Biochemist: The target is a probable molybdenum cofactor guanylyltransferase from Acidobacteriota: MSCAGFVLVGGRSSRMGRNKARLPYRGATLLEHIASQVRQAAGSIWLVGPPEDYRDLPYPIIPDLYPDSGPAAGIHAALAAGLAEWNLVAACDMPGLTGAFLAQLLAQARRAAGRGLVPVGPDGRLQPLCAVYHRACLPDFERALAEGRTKLIRLAAELNLPRWPVAEGSWFENLNRPVEWELIAAR

The starting nanobody, numbered sequentially along its chain, is: QVQLVESGGGLVQPGGSLRLSCAASGFTSRINPMGWYRQAPGKQRELVARFESDGYTTYADSVKGRFTISGDNAKNTVYLQMNSLKPEDTAVYYCNAMGFTLERQITLTIYWGQGTQVTVSS

Here is the predicted structure of the unmutated complex.
């Protein structure tokens, strides 16, 4: 049973001349850090997003097939690439993610043997941007995107994937405010 | 140069059958996946069937049980057997393949054939 790891770098994060993926973090960039953690867990690493923005990095990259359709299009592109049965997908703006946590997520998804696994933190929110998708999810993403239904939270609910309760929400904290960007650059 | 060569379309009566094929060339690595999308007038292009190199297949709900995709990895060729055809299957069918080329060795590239018309009418 094969696995592949994906970091979503698409969307509007690079507009306005700033790109969260390129923020300094632990001697490299946030993207390079998250990519190393995903590779540790899944044994491989692929970027999903605009190739022109990352051609200076030595990562294979998959472009979105449905442009301007949000993070659901990124997950779709990962699945459509046909690289593995189990697909670990992570956004690049969750600096707390570790290879060990992601490996647990992937192992739990494979043991549950459903169509994937989505963590749920103590606040009850689904975390579809740090999740595992079985390749069997592809038709649902294809149908939704072809019909213009691009809201990931709604699609994640419709998929009704197995949920993995986690005790701490800190894994999923992301960089949403300018103060947080300044703090991550100091680390 | 990358090429996708499609064949097998045509006119058929409801209940009839057709077999499409698509051969790919010009890729620097194994081509994976390959498959078929279709587009009817006034509609968006939609997935029909998809074949991954390990034999895994994916079908749109509207064609399950009637269409069968298969592949020959050695020839970079995919086939779509379409049985029990309905007027609603009328569309242009496009071969789709993904792979890397010498020019874009690190970017996965998506290629489309020119399309072949399938018309199902009485």
């Amino acid at each position: 049973m094969s696995c592949a790891g994906f970091v979503l770098v698409g969307g509007r994060s690079s507009r306005m001349g700033r790109n969260k993926a390129r923020l300094p973090y632990r001697g490299a960039t946030l993207l390079e850090h998250i990519a190393s953690q995903v590779r540790q867990a899944a044994g491989s690493i692929w970027l999903v997003g605009p190739p022109e923005d990352y051609r200076d990095l030595p990562y294979p990259i998959i472009p979105d097939l449905y442009p301007d359709s949000g993070p659901a299009a990124g997950i779709h592109a990962a699945l459509a690439a046909g690289l593995a049965e189990w697909n670990l997908v992570a956004a690049c703006d969750m600096p707390g993610l570790t290879g060990a946590f992601l490996a647990q997520l992937l192992a739990q998804a494979r043991r549950a043997a459903g169509r994937g696994l989505v963590p749920v933190g103590p606040d009850g929110r689904l975390q579809p941007l740090c999740a595992v998708y079985h390749r069997a999810c592809l038709p649902d993403f294809e149908r939704a995107l072809a019909e213009g239904r691009t809201k990931l939270i709604r699609l994640a609910a419709e998929l009704n994937l197995p949920r993995w309760p986690v005790a701490e929400g800190s894994w999923f904290e992301n960089l949403n405010r300018p103060v947080e960007w300044e703090l991550i650059a100091a680390r | 140069q990358v090429q996708l060569v499609e064949s097998g379309g045509g006119l058929v009566q409801p209940g009839g059958s057709l077999r499409l094929s698509c051969a790919a060339s010009g890729f620097t690595s194994r081509i994976n996946p390959m498959g078929w999308y279709r587009q009817a007038p006034g509609k968006q292009r939609e997935l029909v069937a998809r074949f991954e190199s390990d034999g895994y297949t994916t079908y749109a709900d509207s064609v399950k049980g009637r269409f069968t995709i298969s592949g020959d990895n050695a020839k970079n060729t995919v086939y779509l057997q379409m049985n029990s055809l309905k007027p609603e299957d009328t569309a242009v069918y496009y071969c789709n393949a993904m792979g890397f080329t010498l020019e874009r060795q690190i970017t996965l590239t998506i290629y489309w054939g020119q399309g072949t018309q399938v018309t199902v009418s009485s």

Structural biologist: Every structure and outcome here is computed, and none has been checked by experiment.

Biochemist: Round one is Y56L, in the binder's CDR2. What happens?

Structural biologist: The tyrosine rests against target R135. With leucine, the design comes out far behind in the prediction and has no reliable binding geometry. An aromatic face probably suits arginine's flat, charged end better than a branched aliphatic group does.

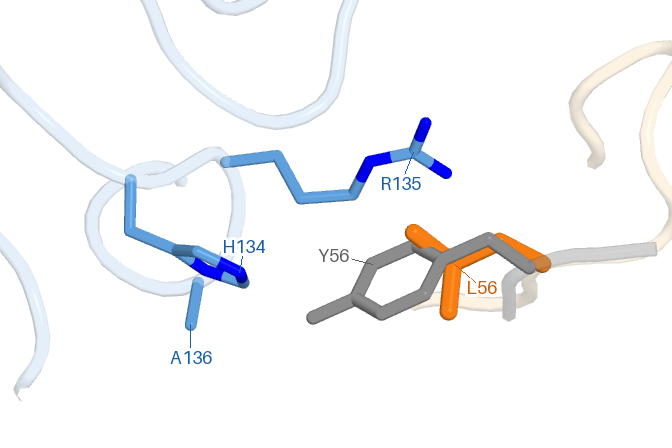
Y56L beside target R135, with the old side chain gray, the new one orange and target residues blue. The close-ups each come from a single predicted structure, whose polar contacts are dashed; the discussion ignores those that don't recur across predictions.

Biochemist: What about I110K, in CDR3?

Structural biologist: The isoleucine touches target L65. Computed binding goes up, and K110 joins the running best. Lysine still reaches L65, perhaps using its hydrocarbon stem while its charge stays in water. Nearby, binder V-shaped or branched residues adjust too: T107 gains target P63, and L108 gains target W46.

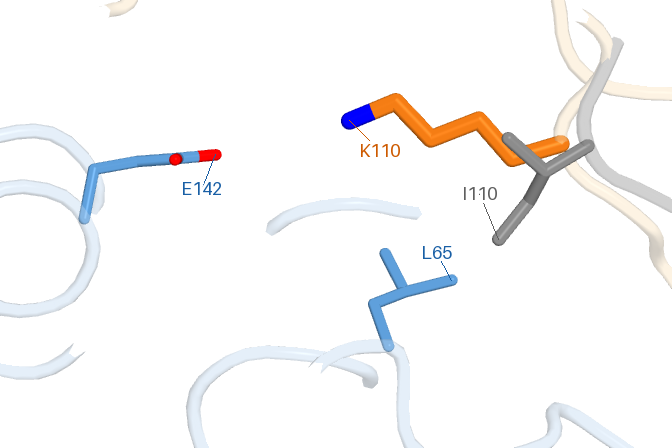
I110K with target L65 and E142.

Biochemist: And M98L, also in CDR3?

Structural biologist: The methionine lies against target A81. This variant ranks far lower. Leucine only grazes target A80 and A81, and the newly gained P63 and W46 contacts disappear. Its shorter reach may matter in this version of the loop.

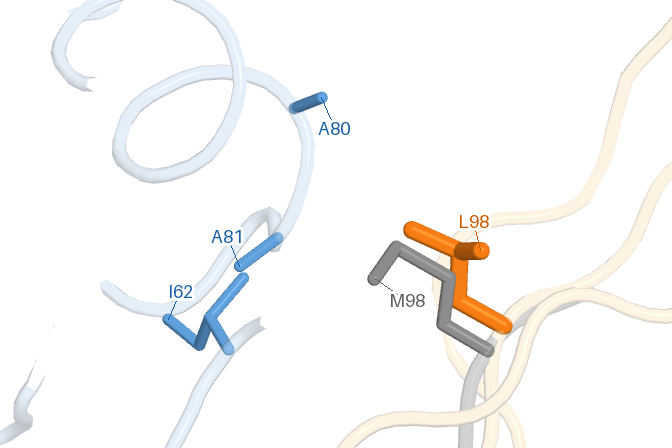
M98L near target I62, A80 and A81.

Biochemist: Suppose P33F in CDR1 accompanies Y56L?

Structural biologist: The proline skims target A80, A81 and G82, while the tyrosine covers target R135. The pair is predicted to bind far worse, with no dependable placement. Y56L does that alone, so we learn little about the phenylalanine.

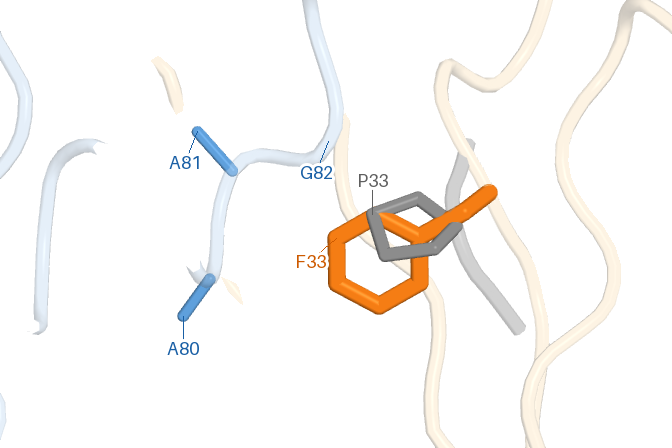
P33F near target A80, A81 and G82.

Biochemist: How about M98L with T107I in CDR3?

Structural biologist: The methionine meets target A81, and the threonine meets target P51 and P63. Computed binding goes down. I107 keeps both prolines, but L98 again makes only faint contact. The drop is smaller than with M98L alone, suggesting that a more hydrophobic residue 107 helps.

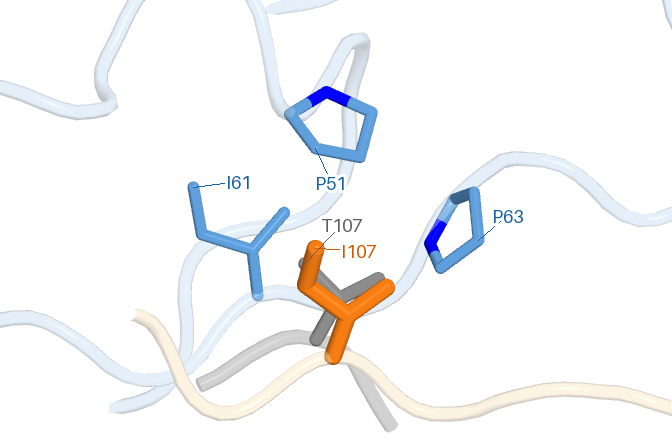
T107I with target P51, I61 and P63.

Biochemist: What do N32Y, R50Y and F100Y do together, one in each CDR?

Structural biologist: The asparagine hydrogen-bonds to the backbone of target G82. The arginine bonds to the backbone of target L79 and A80 and leans on A80 and L138, and the phenylalanine touches target W46. The design ranks far lower and finds no convincing fit. Losing those hydrogen bonds could explain it, though no mutation is isolated.

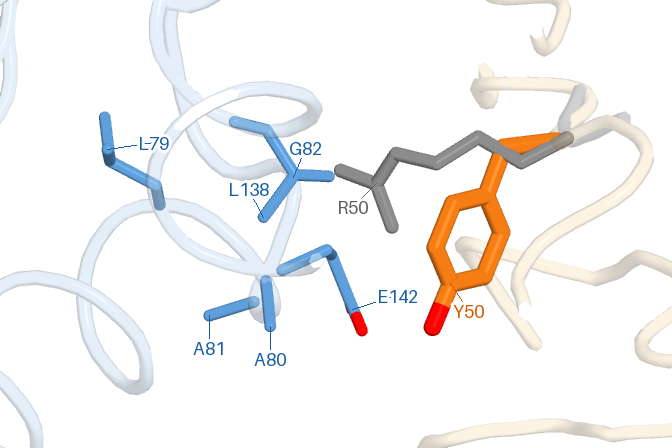
R50Y overlaid on the earlier pose, near target L79, A80 and L138.

Biochemist: Round seven is Y56L alone, now with K110 present.

Structural biologist: The tyrosine still sits on target R135. Once more the leucine variant comes out far behind in the prediction, its placement uncertain. The gain from K110 apparently cannot offset losing the ring.

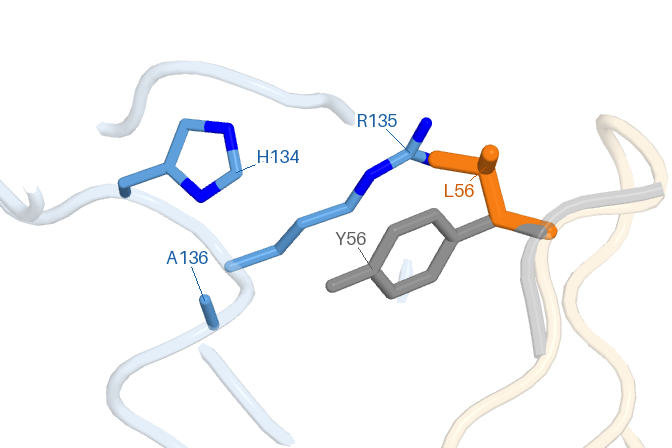
Y56L overlaid on the earlier pose, beside target H134, R135 and A136.

Biochemist: What if R50W, Y56F and F100L are combined?

Structural biologist: The arginine bonds to the target backbone at L79 and A80, the tyrosine contacts target R135, and the phenylalanine contacts target W46. Computed binding goes down sharply, and no trustworthy complex emerges. Tryptophan probably cannot reproduce arginine's hydrogen bonding, but the combination leaves open whether phenylalanine would serve at 56.

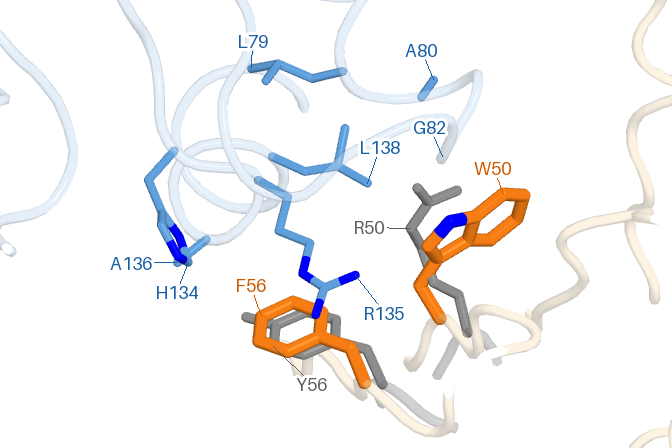
R50W and Y56F near target L79, A80, R135 and L138.

Biochemist: Next come P33A and, in CDR2, D54V and T58D.

Structural biologist: The proline brushes target A80 through G82, the aspartate forms a salt bridge with target R135, and the threonine touches target P139. This set is predicted to bind far worse, without a settled position. Removing a salt bridge and putting charge against a proline are both plausible causes.

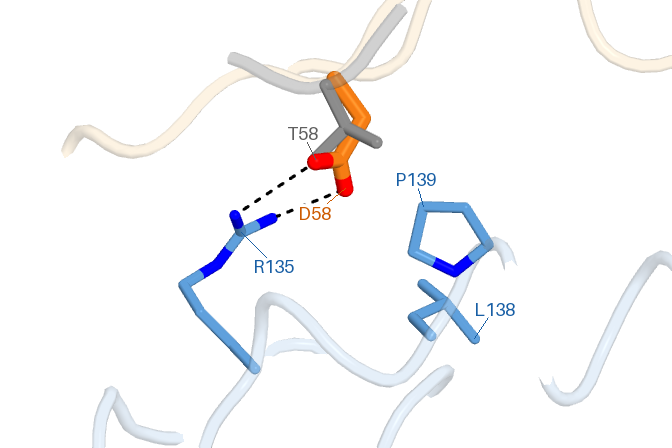
T58D near target R135, L138 and P139.

Biochemist: And E103G, I106P and T107V, all in CDR3?

Structural biologist: The glutamate has no lasting target contact. The isoleucine touches target R55 and pairs backbones with target I61, while the threonine meets target P51 and P63. The design ranks higher, so all three enter the running best.

G103 stays off the target, P106 lies against target P60 and keeps the backbone bond, and V107 retains both prolines. Binder D61 also regains a salt bridge with target R143. Proline may stiffen the loop and valine may suit the nonpolar patch, but the credit cannot be divided.

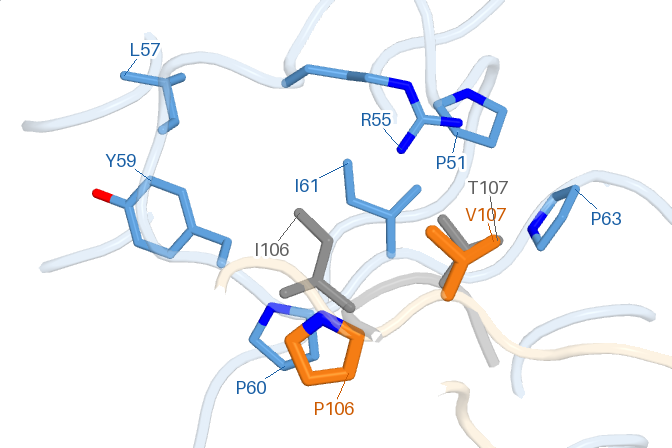
I106P and T107V with target P51, R55, P60, I61 and P63.

Biochemist: What does T58I do?

Structural biologist: The threonine contacts target P139. Computed binding is essentially unchanged, and T58 stays. Isoleucine reaches target L138 as well as P139, so there seems to be room here, with little reward for filling it.

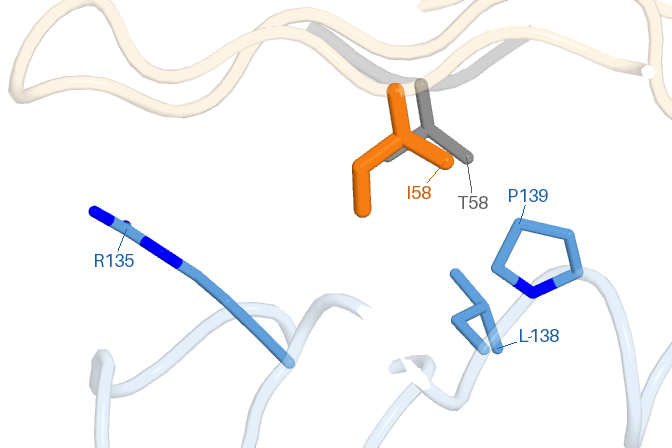
T58I beside target L138 and P139.

Biochemist: How does F100Y fare by itself?

Structural biologist: The phenylalanine now nestles among target W46, P60, I62 and L83. Tyrosine comes out behind in the prediction. Of those partners it keeps only W46, probably because its hydroxyl fits poorly in such nonpolar surroundings.

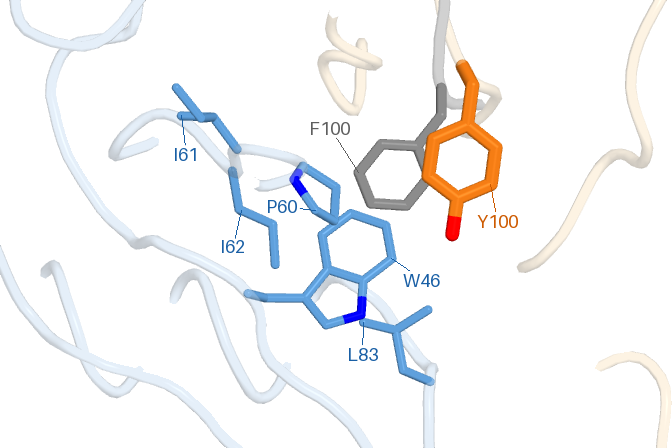
F100Y among target W46, P60, I62 and L83.

Biochemist: What about reversing a charge with K110D?

Structural biologist: The lysine by now only grazes target L65. The variant ranks about level, and K110 remains. Aspartate makes similarly faint contact. A positive charge therefore seems unnecessary, and the earlier gain may have come from putting a polar residue at an exposed edge.

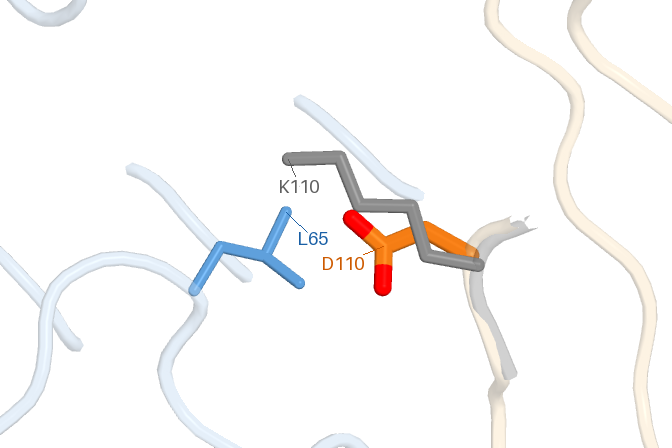
K110D beside target L65.

Biochemist: Then E52R and D54R in CDR2, together with P106G?

Structural biologist: Both acids form salt bridges with target R135, and the glutamate also touches target G82. The proline meets target P60 and bonds to the I61 backbone. Computed binding goes down steeply, leaving no credible arrangement. The new arginines likely repel R135, and glycine may also loosen CDR3.

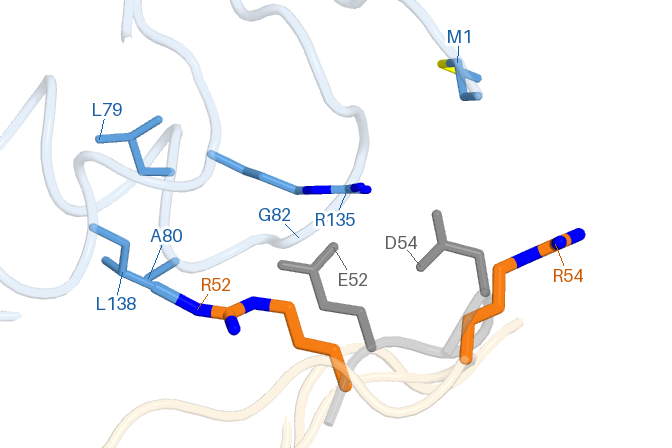
E52R and D54R near target G82 and R135.

Biochemist: What happens with T58S and V107A?

Structural biologist: The threonine rests on target P139, and the valine on target P51 and P63. The pair ranks far lower. S58 scarcely reaches P139, and A107 scarcely reaches P63. The binder shifts, and its R50 loses the bonds to target L79 and A80. Trimming both side chains probably removes support that holds it in place.

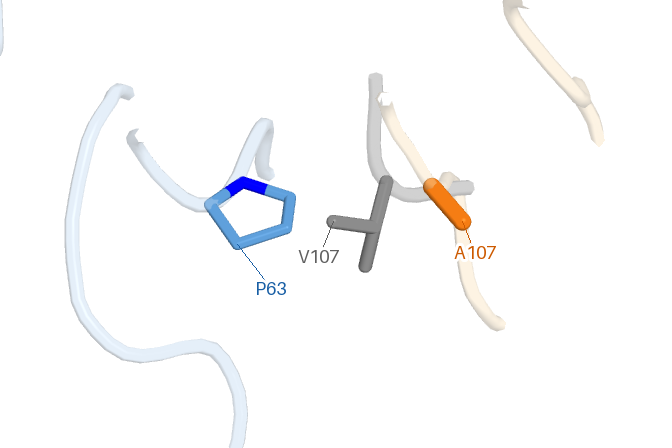
V107A near target P63, with the old binder overlaid on the new pose.

Biochemist: And R30L in CDR1 with F100L?

Structural biologist: The arginine has no stable target partner, while the phenylalanine contacts target W46, P60, I62 and L83. This design is predicted to bind worse. L30 remains off the target, L100 keeps only W46, and binder Q105 loses its bond to the target L57 backbone. Leucine probably underfills the ring's site, though R30L could contribute.

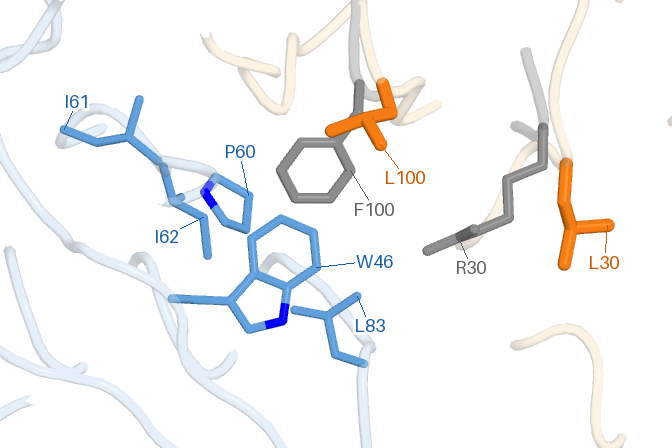
F100L and R30L, shown with target W46, P60, I62 and L83.

Biochemist: What does Y56L do with the revised CDR3?

Structural biologist: The tyrosine again covers target R135. The mutation comes out far behind in the prediction. Leucine does touch R135 this time, but binder R50, D61 and F100 lose their contacts with target L79, R143 and L83, respectively. Merely touching the arginine seems insufficient to steady the interface.

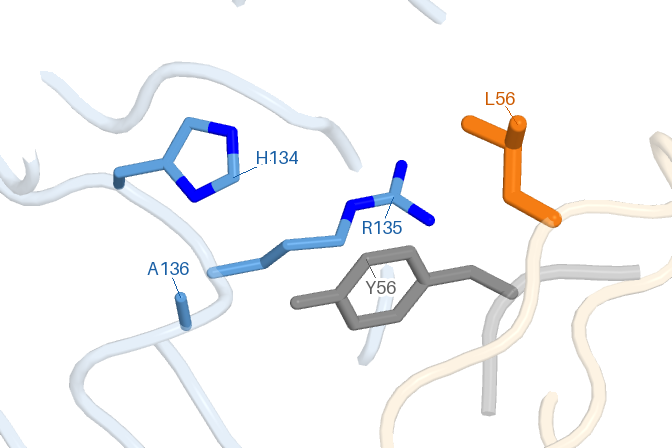
Y56L with target H134, R135 and A136.

Biochemist: How about P33A with M98L?

Structural biologist: The proline skims target A80 and A81, and the methionine lies on A80. Computed binding goes up, and both mutations join the running best. A33 has no persistent target contact, L98 sits against A80, and binder N32 moves its backbone partner from target G82 to A81.

Leucine fared poorly here before, so context seems to matter. Removing the proline or revising CDR3 may let it settle, but the contacts alone do not explain the reversal.

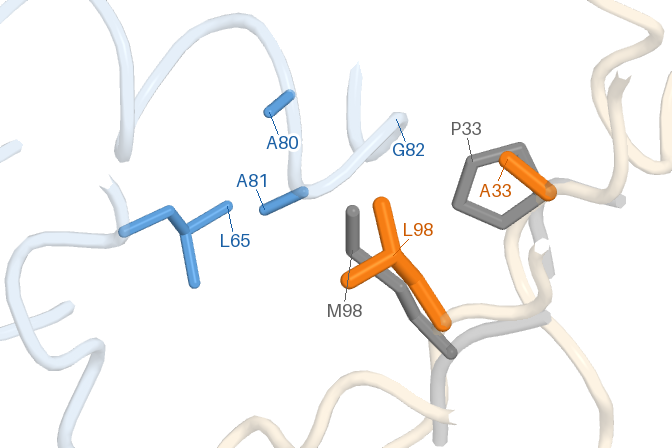
M98L and P33A near target A80, A81 and G82.

Biochemist: Which design is best overall?

Structural biologist: That one, carrying P33A, M98L, E103G, I106P, T107V and I110K. It is predicted to bind far better than the start, with a confidently modelled interface: QVQLVESGGGLVQPGGSLRLSCAASGFTSRINAMGWYRQAPGKQRELVARFESDGYTTYADSVKGRFTISGDNAKNTVYLQMNSLKPEDTAVYYCNALGFTLGRQPVLTKYWGQGTQVTVSS

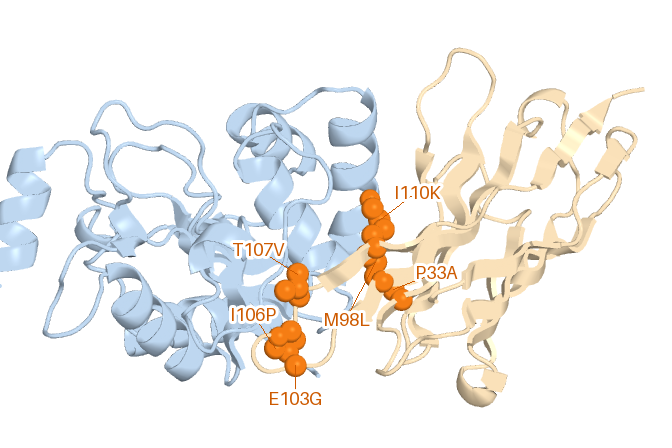
The final complex, with the target pale blue, the binder pale orange and the changed side chains as orange spheres.

Biochemist: So what does this target want from a binder?

Structural biologist: The predictions favor acids at binder positions 52 and 54 and tyrosine at 56, all gathered around target R135. They also favor keeping binder R50 and N32 to hydrogen-bond with the target backbone at A80 and A81, although neither is tested alone. Binder Y37 and L47 meet target E142, and threonine or isoleucine at 58 covers target P139.

In CDR3, the favored pattern is phenylalanine at 100 against target W46, I62 and L83, and valine at 107 against target P51 and P63. Binder P106 and L108 pair backbones with target I61, while Q105 bonds to the target backbone at Y54, L57 and Y59. Position 110 takes either charge, and leucine at 98 is favored only in company with A33 and the revised loop.

The predictions argue against leucine at 56 and tyrosine at 100, and probably leucine at 100 too. From combined mutations, they also discourage bulky aromatics at 50, positive charges facing target R135, and shrinking 58 and 107 together.